# Point mutations in a minibinder against a bacterial GntR family regulator

A histidine set among isoleucines and a methionine marks the binding site on this target, a bacterial GntR family transcriptional regulator. The binder has 88 residues and covers the site with its first helix. Every statement about binding is inferred from predicted structures, and nothing has been measured.

Target sequence: MMQFADQRSIYLQIADHICDTILAGELSNGERIASVREMAAQIEVNPNTVQRSYSFLQEKGILDNKRGIGYFIADDAYQQVKSIKREQFIQEDVQSLFKNMELLGIEFSDLQSIYQRHQQQI

Starting binder sequence: NKKKLKEELKQLKAKQKSSFHIAKFVFSFKIQIYKNKLKQVPPNSPEAKAIKAKIKYLEKAKKETLKKTKEKNKKEVKEMEKKVKEAQ

Here is the predicted structure of the unmutated complex.
């Protein structure tokens, strides 16, 4: 299976990883994260790259900048991230799944059986 | 042919650089999370000791992963450079 290489700019990849960390429960709403300068120094990238990542997340309601204090995970960040990821999954992965099901002759009943087996393994 | 291979080499180096910075970010971000958690627990507590051990593990894993990635990237570039040199 050919895997799509992540072709997004580095600032979007940084933003996506922060979102994944929030979804995984490793960062909670209200927690402080490293400053733009501290993070840029640690990963040896232009601070503008980290700034773009943080600004992108701030526009999405995932980060808050508390002037003079720093950047924090927003109060409703978990729900915002979950909503964004859910919409992306439905619009992209589910559509790709339907296209492949048509090409491979997989019926909805086949998918239902597979899902039931997966639920039994949890 | 040689011009195409030079462009592919340029793209390989750009992809390697981006991947390397992302790997640094992933480790550094996780280490920073644990450093912040360390500040929130009593010094010398069992919790503080566990967090310090996790940070130490992650710092070692970061160093080893980046070293291996750097070695792999260098080999890939050398192989592509050889192809460029041998092309018409």
């Amino acid at each position: 299976m050919m895997q799509f290489a992540d072709q997004r700019s580095i600032y979007l990849q940084i933003a996506d990883h922060i979102c994944d960390t929030i979804l995984a429960g490793e960062l909670s709403n209200g927690e402080r994260i490293a400053s733009v300068r501290e993070m840029a120094a640690q990963i040896e990238v232009n601070p503008n790259t980290v700034q773009r990542s943080y600004s992108f997340l701030q526009e999405k309601g995932i980060l808050d900048n508390k002037r003079g204090i720093g950047y924090f995970i927003a109060d409703d960040a978990y729900q915002q991230v979950k909503s964004i990821k859910r919409e992306q999954f439905i619009q992209e992965d589910v559509q790709s799944l339907f296209k492949n099901m048509e090409l491979l002759g997989i019926e909805f009943s086949d998918l239902q059986s597979i899902y039931q087996r997966h639920q039994q393994q949890i | 042919n040689k011009k195409k291979l030079k462009e592919e080499l340029k793209q390989l180096k750009a992809k390697q650089k981006s991947s390397f910075h992302i790997a640094k970010f992933v480790f550094s971000f996780k280490i920073q999370i644990y450093k912040n958690k360390l500040k929130q627990v009593p010094p010398n507590s069992p919790e503080a000791k566990a967090i310090k051990a996790k940070i130490k593990y992650l710092e070692k894993a970061k160093k080893e992963t980046l070293k291996k990635t750097k070695e792999k990237n260098k080999k890939e570039v050398k192989e592509m450079e050889k192809k460029v040199k041998e092309a018409q």

At the start, binder F25 lies against that histidine, H17, and against target I14, I18, M39 and I43. Binder I22 and F29 flank it, while binder H21 and N36 hydrogen-bond to the target backbone. Each mutant is made from the current lead, initially the starting design, and compared with it.

## S18->N

With S18->N, predicted binding is unchanged. The binder's serine only grazes target I10 and Q13, and asparagine similarly grazes Q7 and I10. One small polar side chain replaces another, and the starting design remains the current lead.

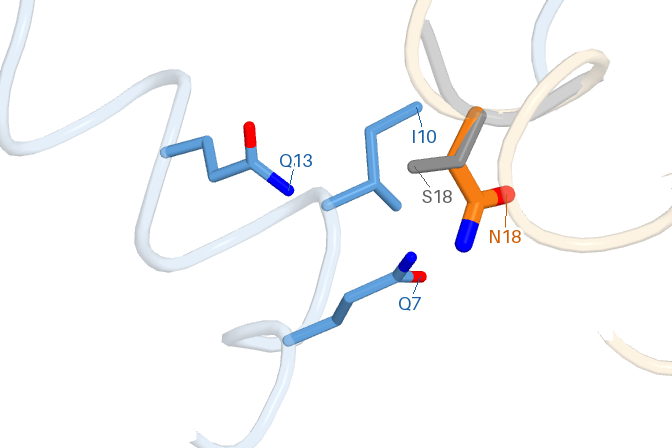
S18->N near target Q7, I10 and Q13, with the old side chain gray, the new one orange and target residues blue. The close-ups each come from a single predicted structure, whose polar contacts are dashed; some don't hold up in repeat predictions, and the text doesn't count them.

## F29->L

F29->L leaves predicted binding about where it was. Phenylalanine contacts target I18, T21, L27 and I33, whereas the smaller leucine reaches only T21 and L27. A hydrogen bond also appears between binder S18 and target Q13. Leucine seems to supply enough nonpolar surface, but it is not adopted.

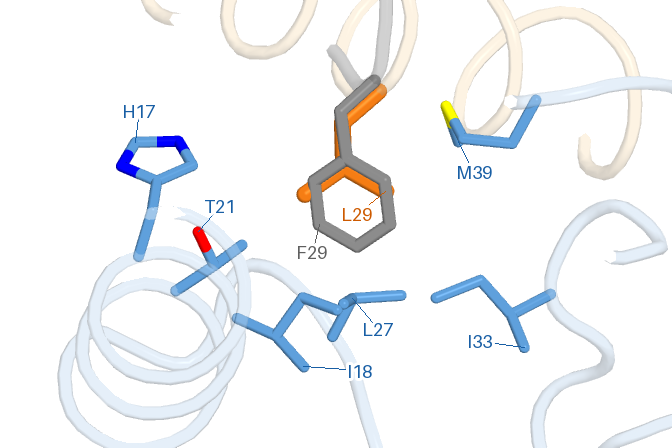
F29->L with target H17, I18, T21, L27, I33 and M39.

## V26->L

Predicted binding is far weaker after V26->L. Valine rests on target H17, but the leucine mutant cannot be placed on the target with confidence. Leucine branches farther from the backbone and may crowd the histidine, although no reliable contacts are available to confirm this.

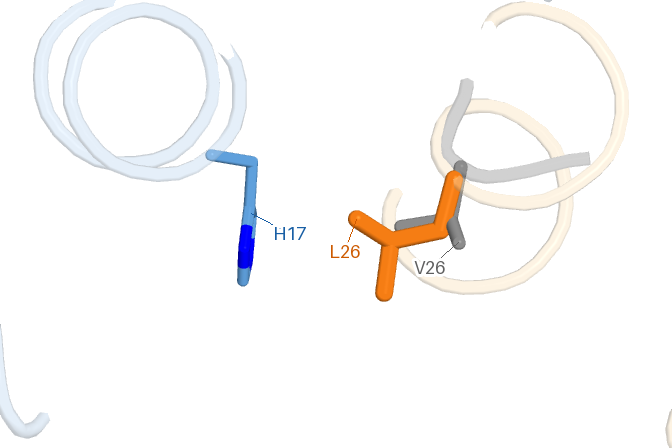
V26->L beside target H17.

## K17->Y

K17->Y improves the modelled interface. Lysine has no persistent contact with the target, whereas tyrosine lies against target I10. Binder S18 also gains a hydrogen bond to target Q13, and binder H21 now touches target E44. The aromatic ring probably helps by covering nonpolar surface at the edge of the site. This mutant becomes the current lead.

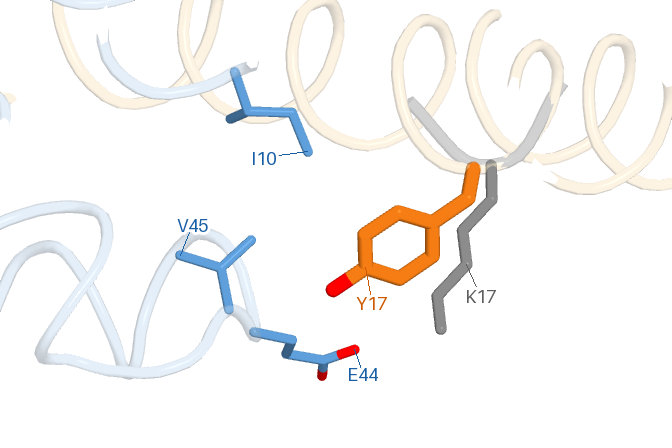
K17->Y with target I10, E44 and V45.

## Q32->P

The predicted effect of Q32->P is strongly negative. Glutamine only brushes target A34, proline only brushes Q42, and the bond from binder S18 to target Q13 disappears. Such slight contacts explain little. Proline lacks a backbone amide hydrogen and probably distorts the binding helix.

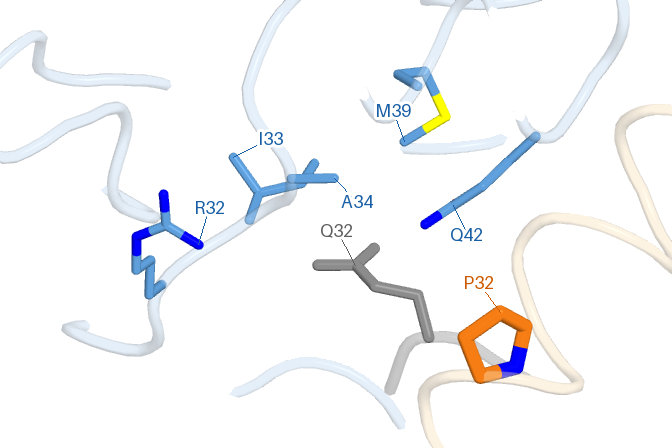
Q32->P with target R32, I33, A34, M39 and Q42.

## K37->E

K37->E gives a much poorer predicted binder. Lysine lies just within reach of target E26 and E31, while glutamate holds no contact and the binder adopts a different pose. Placing a negative charge near these acidic residues plausibly turns attraction into repulsion.

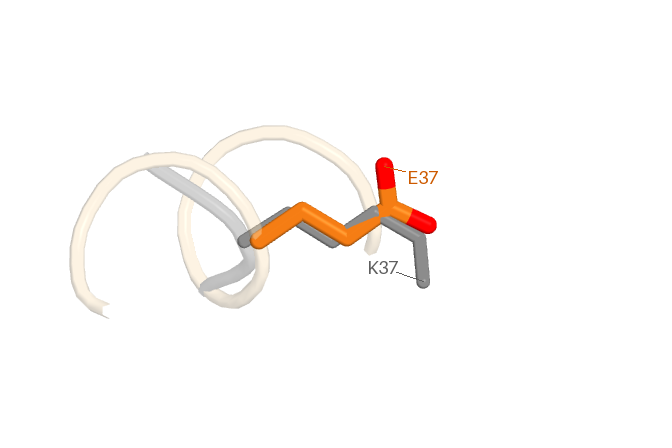
K37->E, with the old binder laid onto the new pose and no target residue near enough to draw.

## F29->I

The modelled interface deteriorates sharply with F29->I. In the current lead, phenylalanine spans target I18, T21, L27, I33 and M39, but the mutant has no dependable placement. Since leucine was tolerated in the starting design, shape may matter more than size: isoleucine branches next to the backbone and may fit this pocket badly.

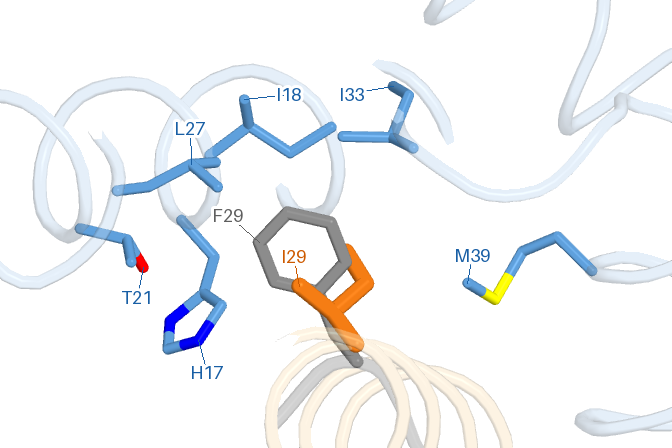
F29->I, with the mutant laid onto the earlier pose, among target H17, I18, T21, L27, I33 and M39.

## Q32->R

Q32->R greatly reduces predicted binding. Glutamine's slight contact with target A34 gives way to a different pose, in which arginine forms salt bridges with target D16 and D20, hydrogen-bonds to H17 and approaches the like-charged R8. These attractive-looking bonds apparently do not compensate for leaving the original arrangement.

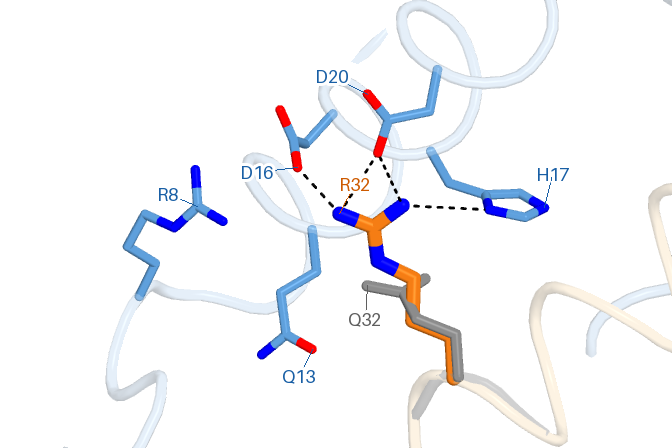
Q32->R, with the old binder laid onto the new pose, near target R8, Q13, D16, H17 and D20.

## I22->A

After I22->A, predicted binding is much weaker. Isoleucine covers target I10 and Q13, whereas alanine meets target F4 in a shifted pose. Binder Y17 and S18 lose their hold on I10 and Q13, while binder S28, F29 and Q32 pick up target I43, H17 and M39, respectively. The bulk of isoleucine probably keeps this end of the helix in register.

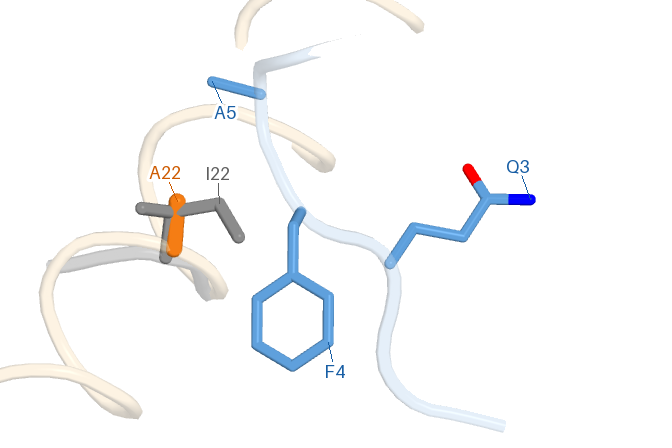
I22->A, with the old binder laid onto the new pose, near target Q3, F4 and A5.

## K62->R

K62->R has no appreciable predicted effect. On the binder's second helix, lysine skims target Q42 and arginine makes no lasting contact. The charge is conserved at a peripheral position, and the current lead stands.

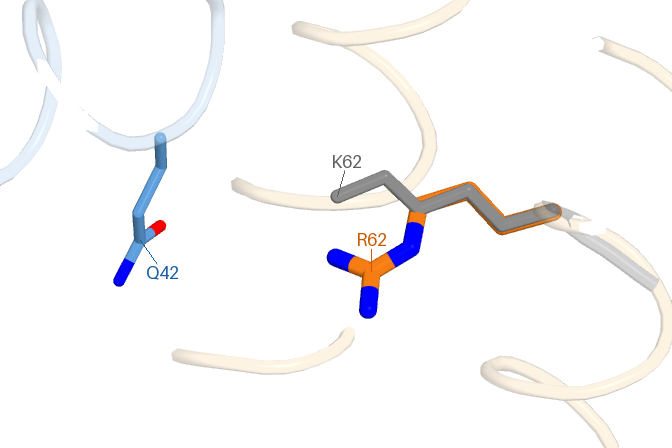
K62->R near target Q42.

## F29->M

F29->M makes predicted binding far weaker. The pose changes, and methionine lies on target Q13, I14, H17 and I43, away from phenylalanine's pocket around T21 and L27. A slender, flexible side chain may be unable to hold the helix there, despite being nonpolar.

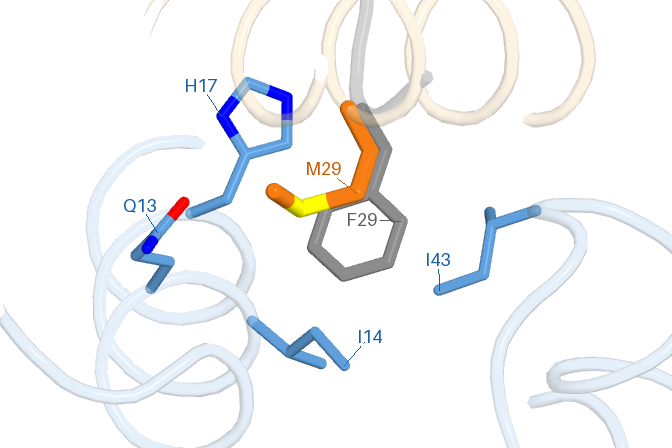
F29->M, with the old binder laid onto the new pose, among target Q13, I14, H17 and I43.

## H21->F

With H21->F, the modelled interface deteriorates markedly. Histidine hydrogen-bonds to the backbone of target I43 and touches E44 and V45. Phenylalanine contacts I10 and V45 but cannot form that bond. The pose shifts, so binder Y17 and S18 lose target I10 and Q13, while binder S28 gains target Q42 and I43 and binder Q32 gains M39. The histidine's polar ring probably helps position the helix.

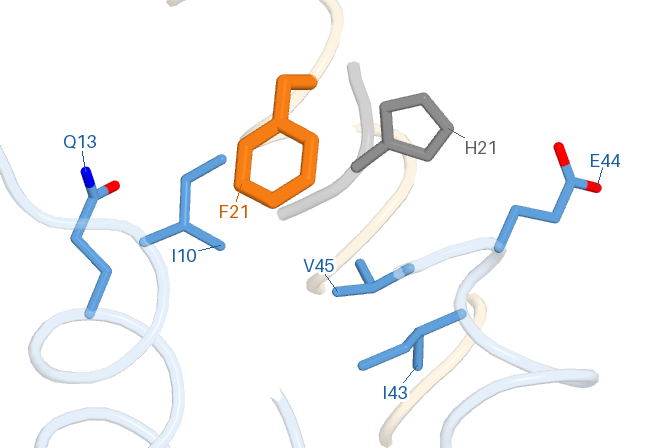
H21->F with target I10, Q13, I43, E44 and V45.

## L12->I

Predicted binding is essentially the same with L12->I. Neither side chain engages the target consistently, so this conservative exchange has little to act on and is not retained.

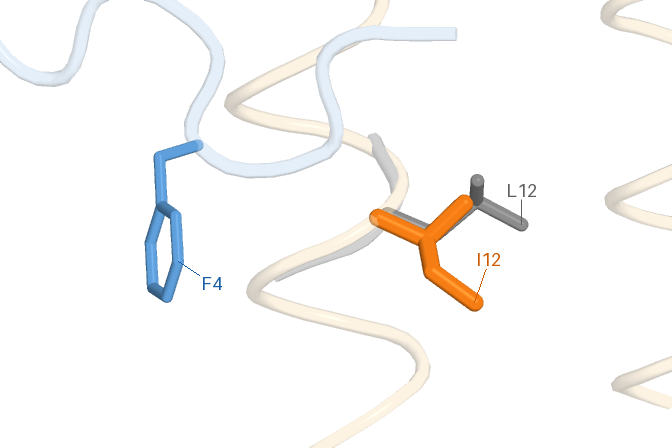
L12->I near target F4.

## V26->I

V26->I is neutral for predicted binding. Isoleucine rests on target H17 as valine does. Both branch next to the backbone, unlike leucine, which suggests that this shape suits the position. Binder S18 loses its bond to target Q13, so that bond appears dispensable. The current lead keeps valine.

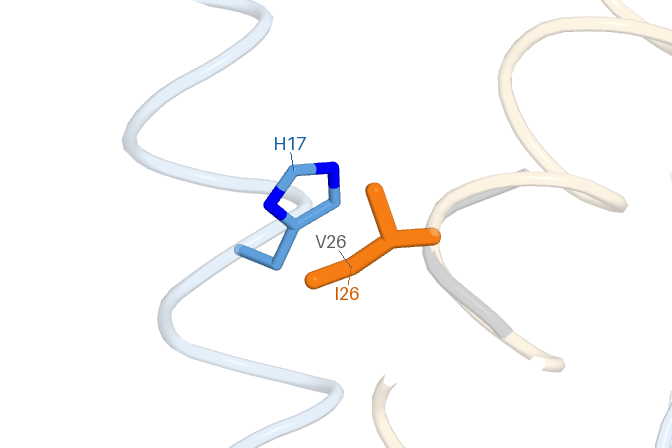
V26->I beside target H17.

## K15->E

K15->E leaves predicted binding unchanged. Lysine is only marginally in contact with target F4, and glutamate has no regular partner. Unlike at binder position 37, the original lysine has no acidic partner, which may explain why charge reversal is tolerated. The mutation is not kept.

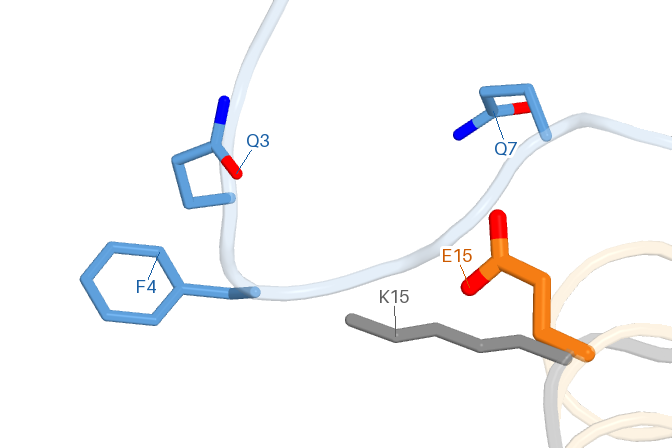
K15->E near target Q3, F4 and Q7.

## S28->V

Predicted binding is stronger with S28->V. Serine scarcely reaches target Q42 and I43, whereas valine packs against both and against M39. Replacing a hydroxyl with a compact nonpolar branch likely fills spare room beside the hydrophobic centre. The mutant, which retains Y17, becomes the current lead.

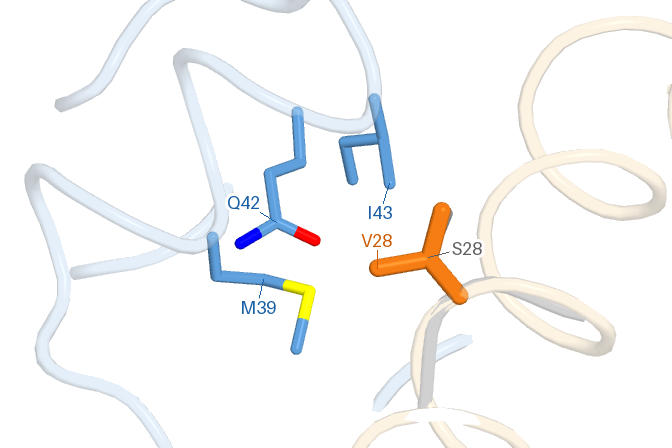
S28->V with target M39, Q42 and I43.

## I33->R

I33->R makes no clear difference to predicted binding. Arginine preserves the binder isoleucine's contact with target L27 and adds a salt bridge to E26, while binder Q32 gains a hydrogen bond to target Q42. Polar bonds at the rim compete with water, which may explain the absence of a gain. The mutation is not carried forward.

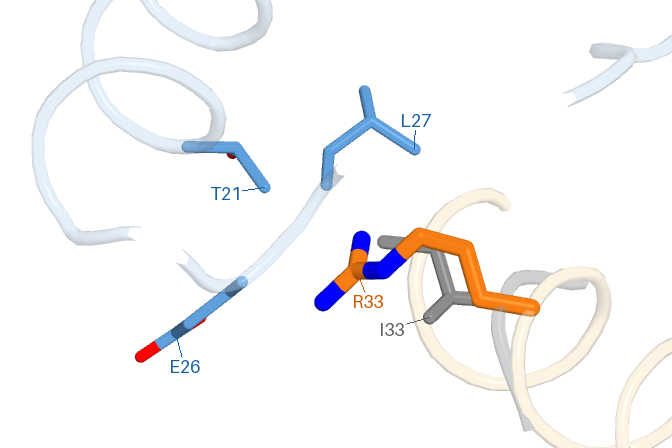
I33->R with target T21, E26 and L27.

## F29->Y

The F29->Y mutant is a much poorer predicted binder. Tyrosine retains target T21 and L27 but loses phenylalanine's contacts with target I18 and I33. Farther along the helix, binder Y17 and S18 lose target I10 and Q13. Leucine gave up the same pocket contacts without harm in the starting design, so the likelier cause is the added hydroxyl, which may be hard to accommodate in a nonpolar pocket.

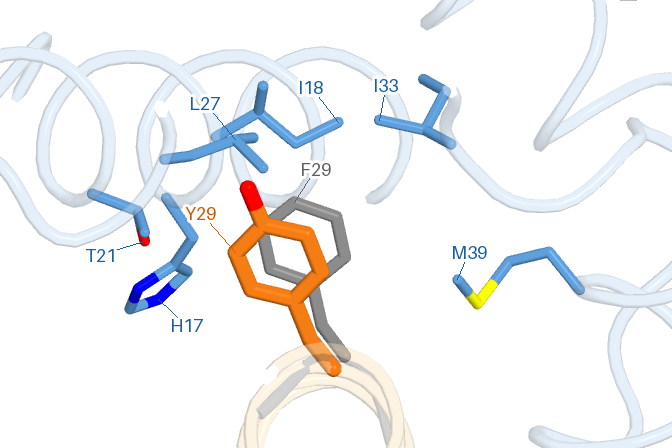
F29->Y with target H17, I18, T21, L27, I33 and M39.

## Final design

The best design overall is K17->Y/S28->V. It is a far better predicted binder than the starting design, and its interface is modelled with confidence.

Final binder sequence: NKKKLKEELKQLKAKQYSSFHIAKFVFVFKIQIYKNKLKQVPPNSPEAKAIKAKIKYLEKAKKETLKKTKEKNKKEVKEMEKKVKEAQ

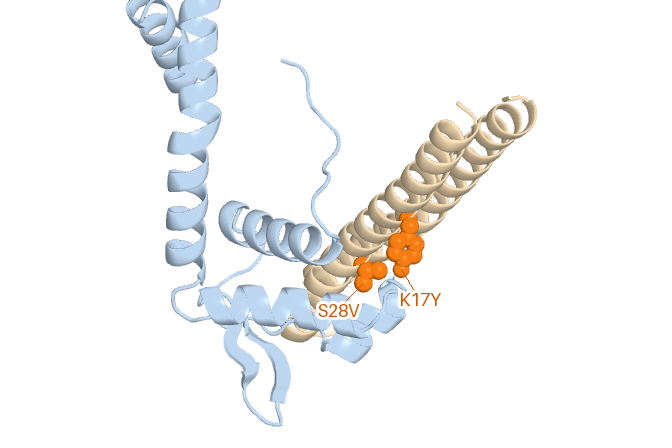
The final complex, with the target pale blue, the binder pale orange and the side chains of K17->Y/S28->V as orange spheres.

## What the target wants from a binder

The predictions favor a helix that lays closely fitted nonpolar side chains across the site. Binder F25, which was never mutated, sits centrally. Position 22 needs bulk such as isoleucine over target I10 and Q13, and position 26 suits valine or isoleucine against target H17. Position 29 takes phenylalanine, with leucine tolerated in the starting design. Predicted gains come from extending this surface, with tyrosine at 17 over target I10 and valine at 28 against target M39, Q42 and I43.

Around this centre, the models favor histidine at 21 for its bond to the target backbone, glutamine at 32, and lysine at 37 near the acidic rim. Binder K24 pairs with target E44 and binder N36 bonds to the backbone of target R32, though neither was varied. The changes tried at binder positions 12, 15, 18, 33 and 62 have little predicted effect.

The predictions argue against phenylalanine at 21, alanine at 22, leucine at 26, isoleucine, methionine or tyrosine at 29, proline or arginine at 32, and glutamate at 37. They also give little reason to pursue extra salt bridges, especially at the cost of the pose.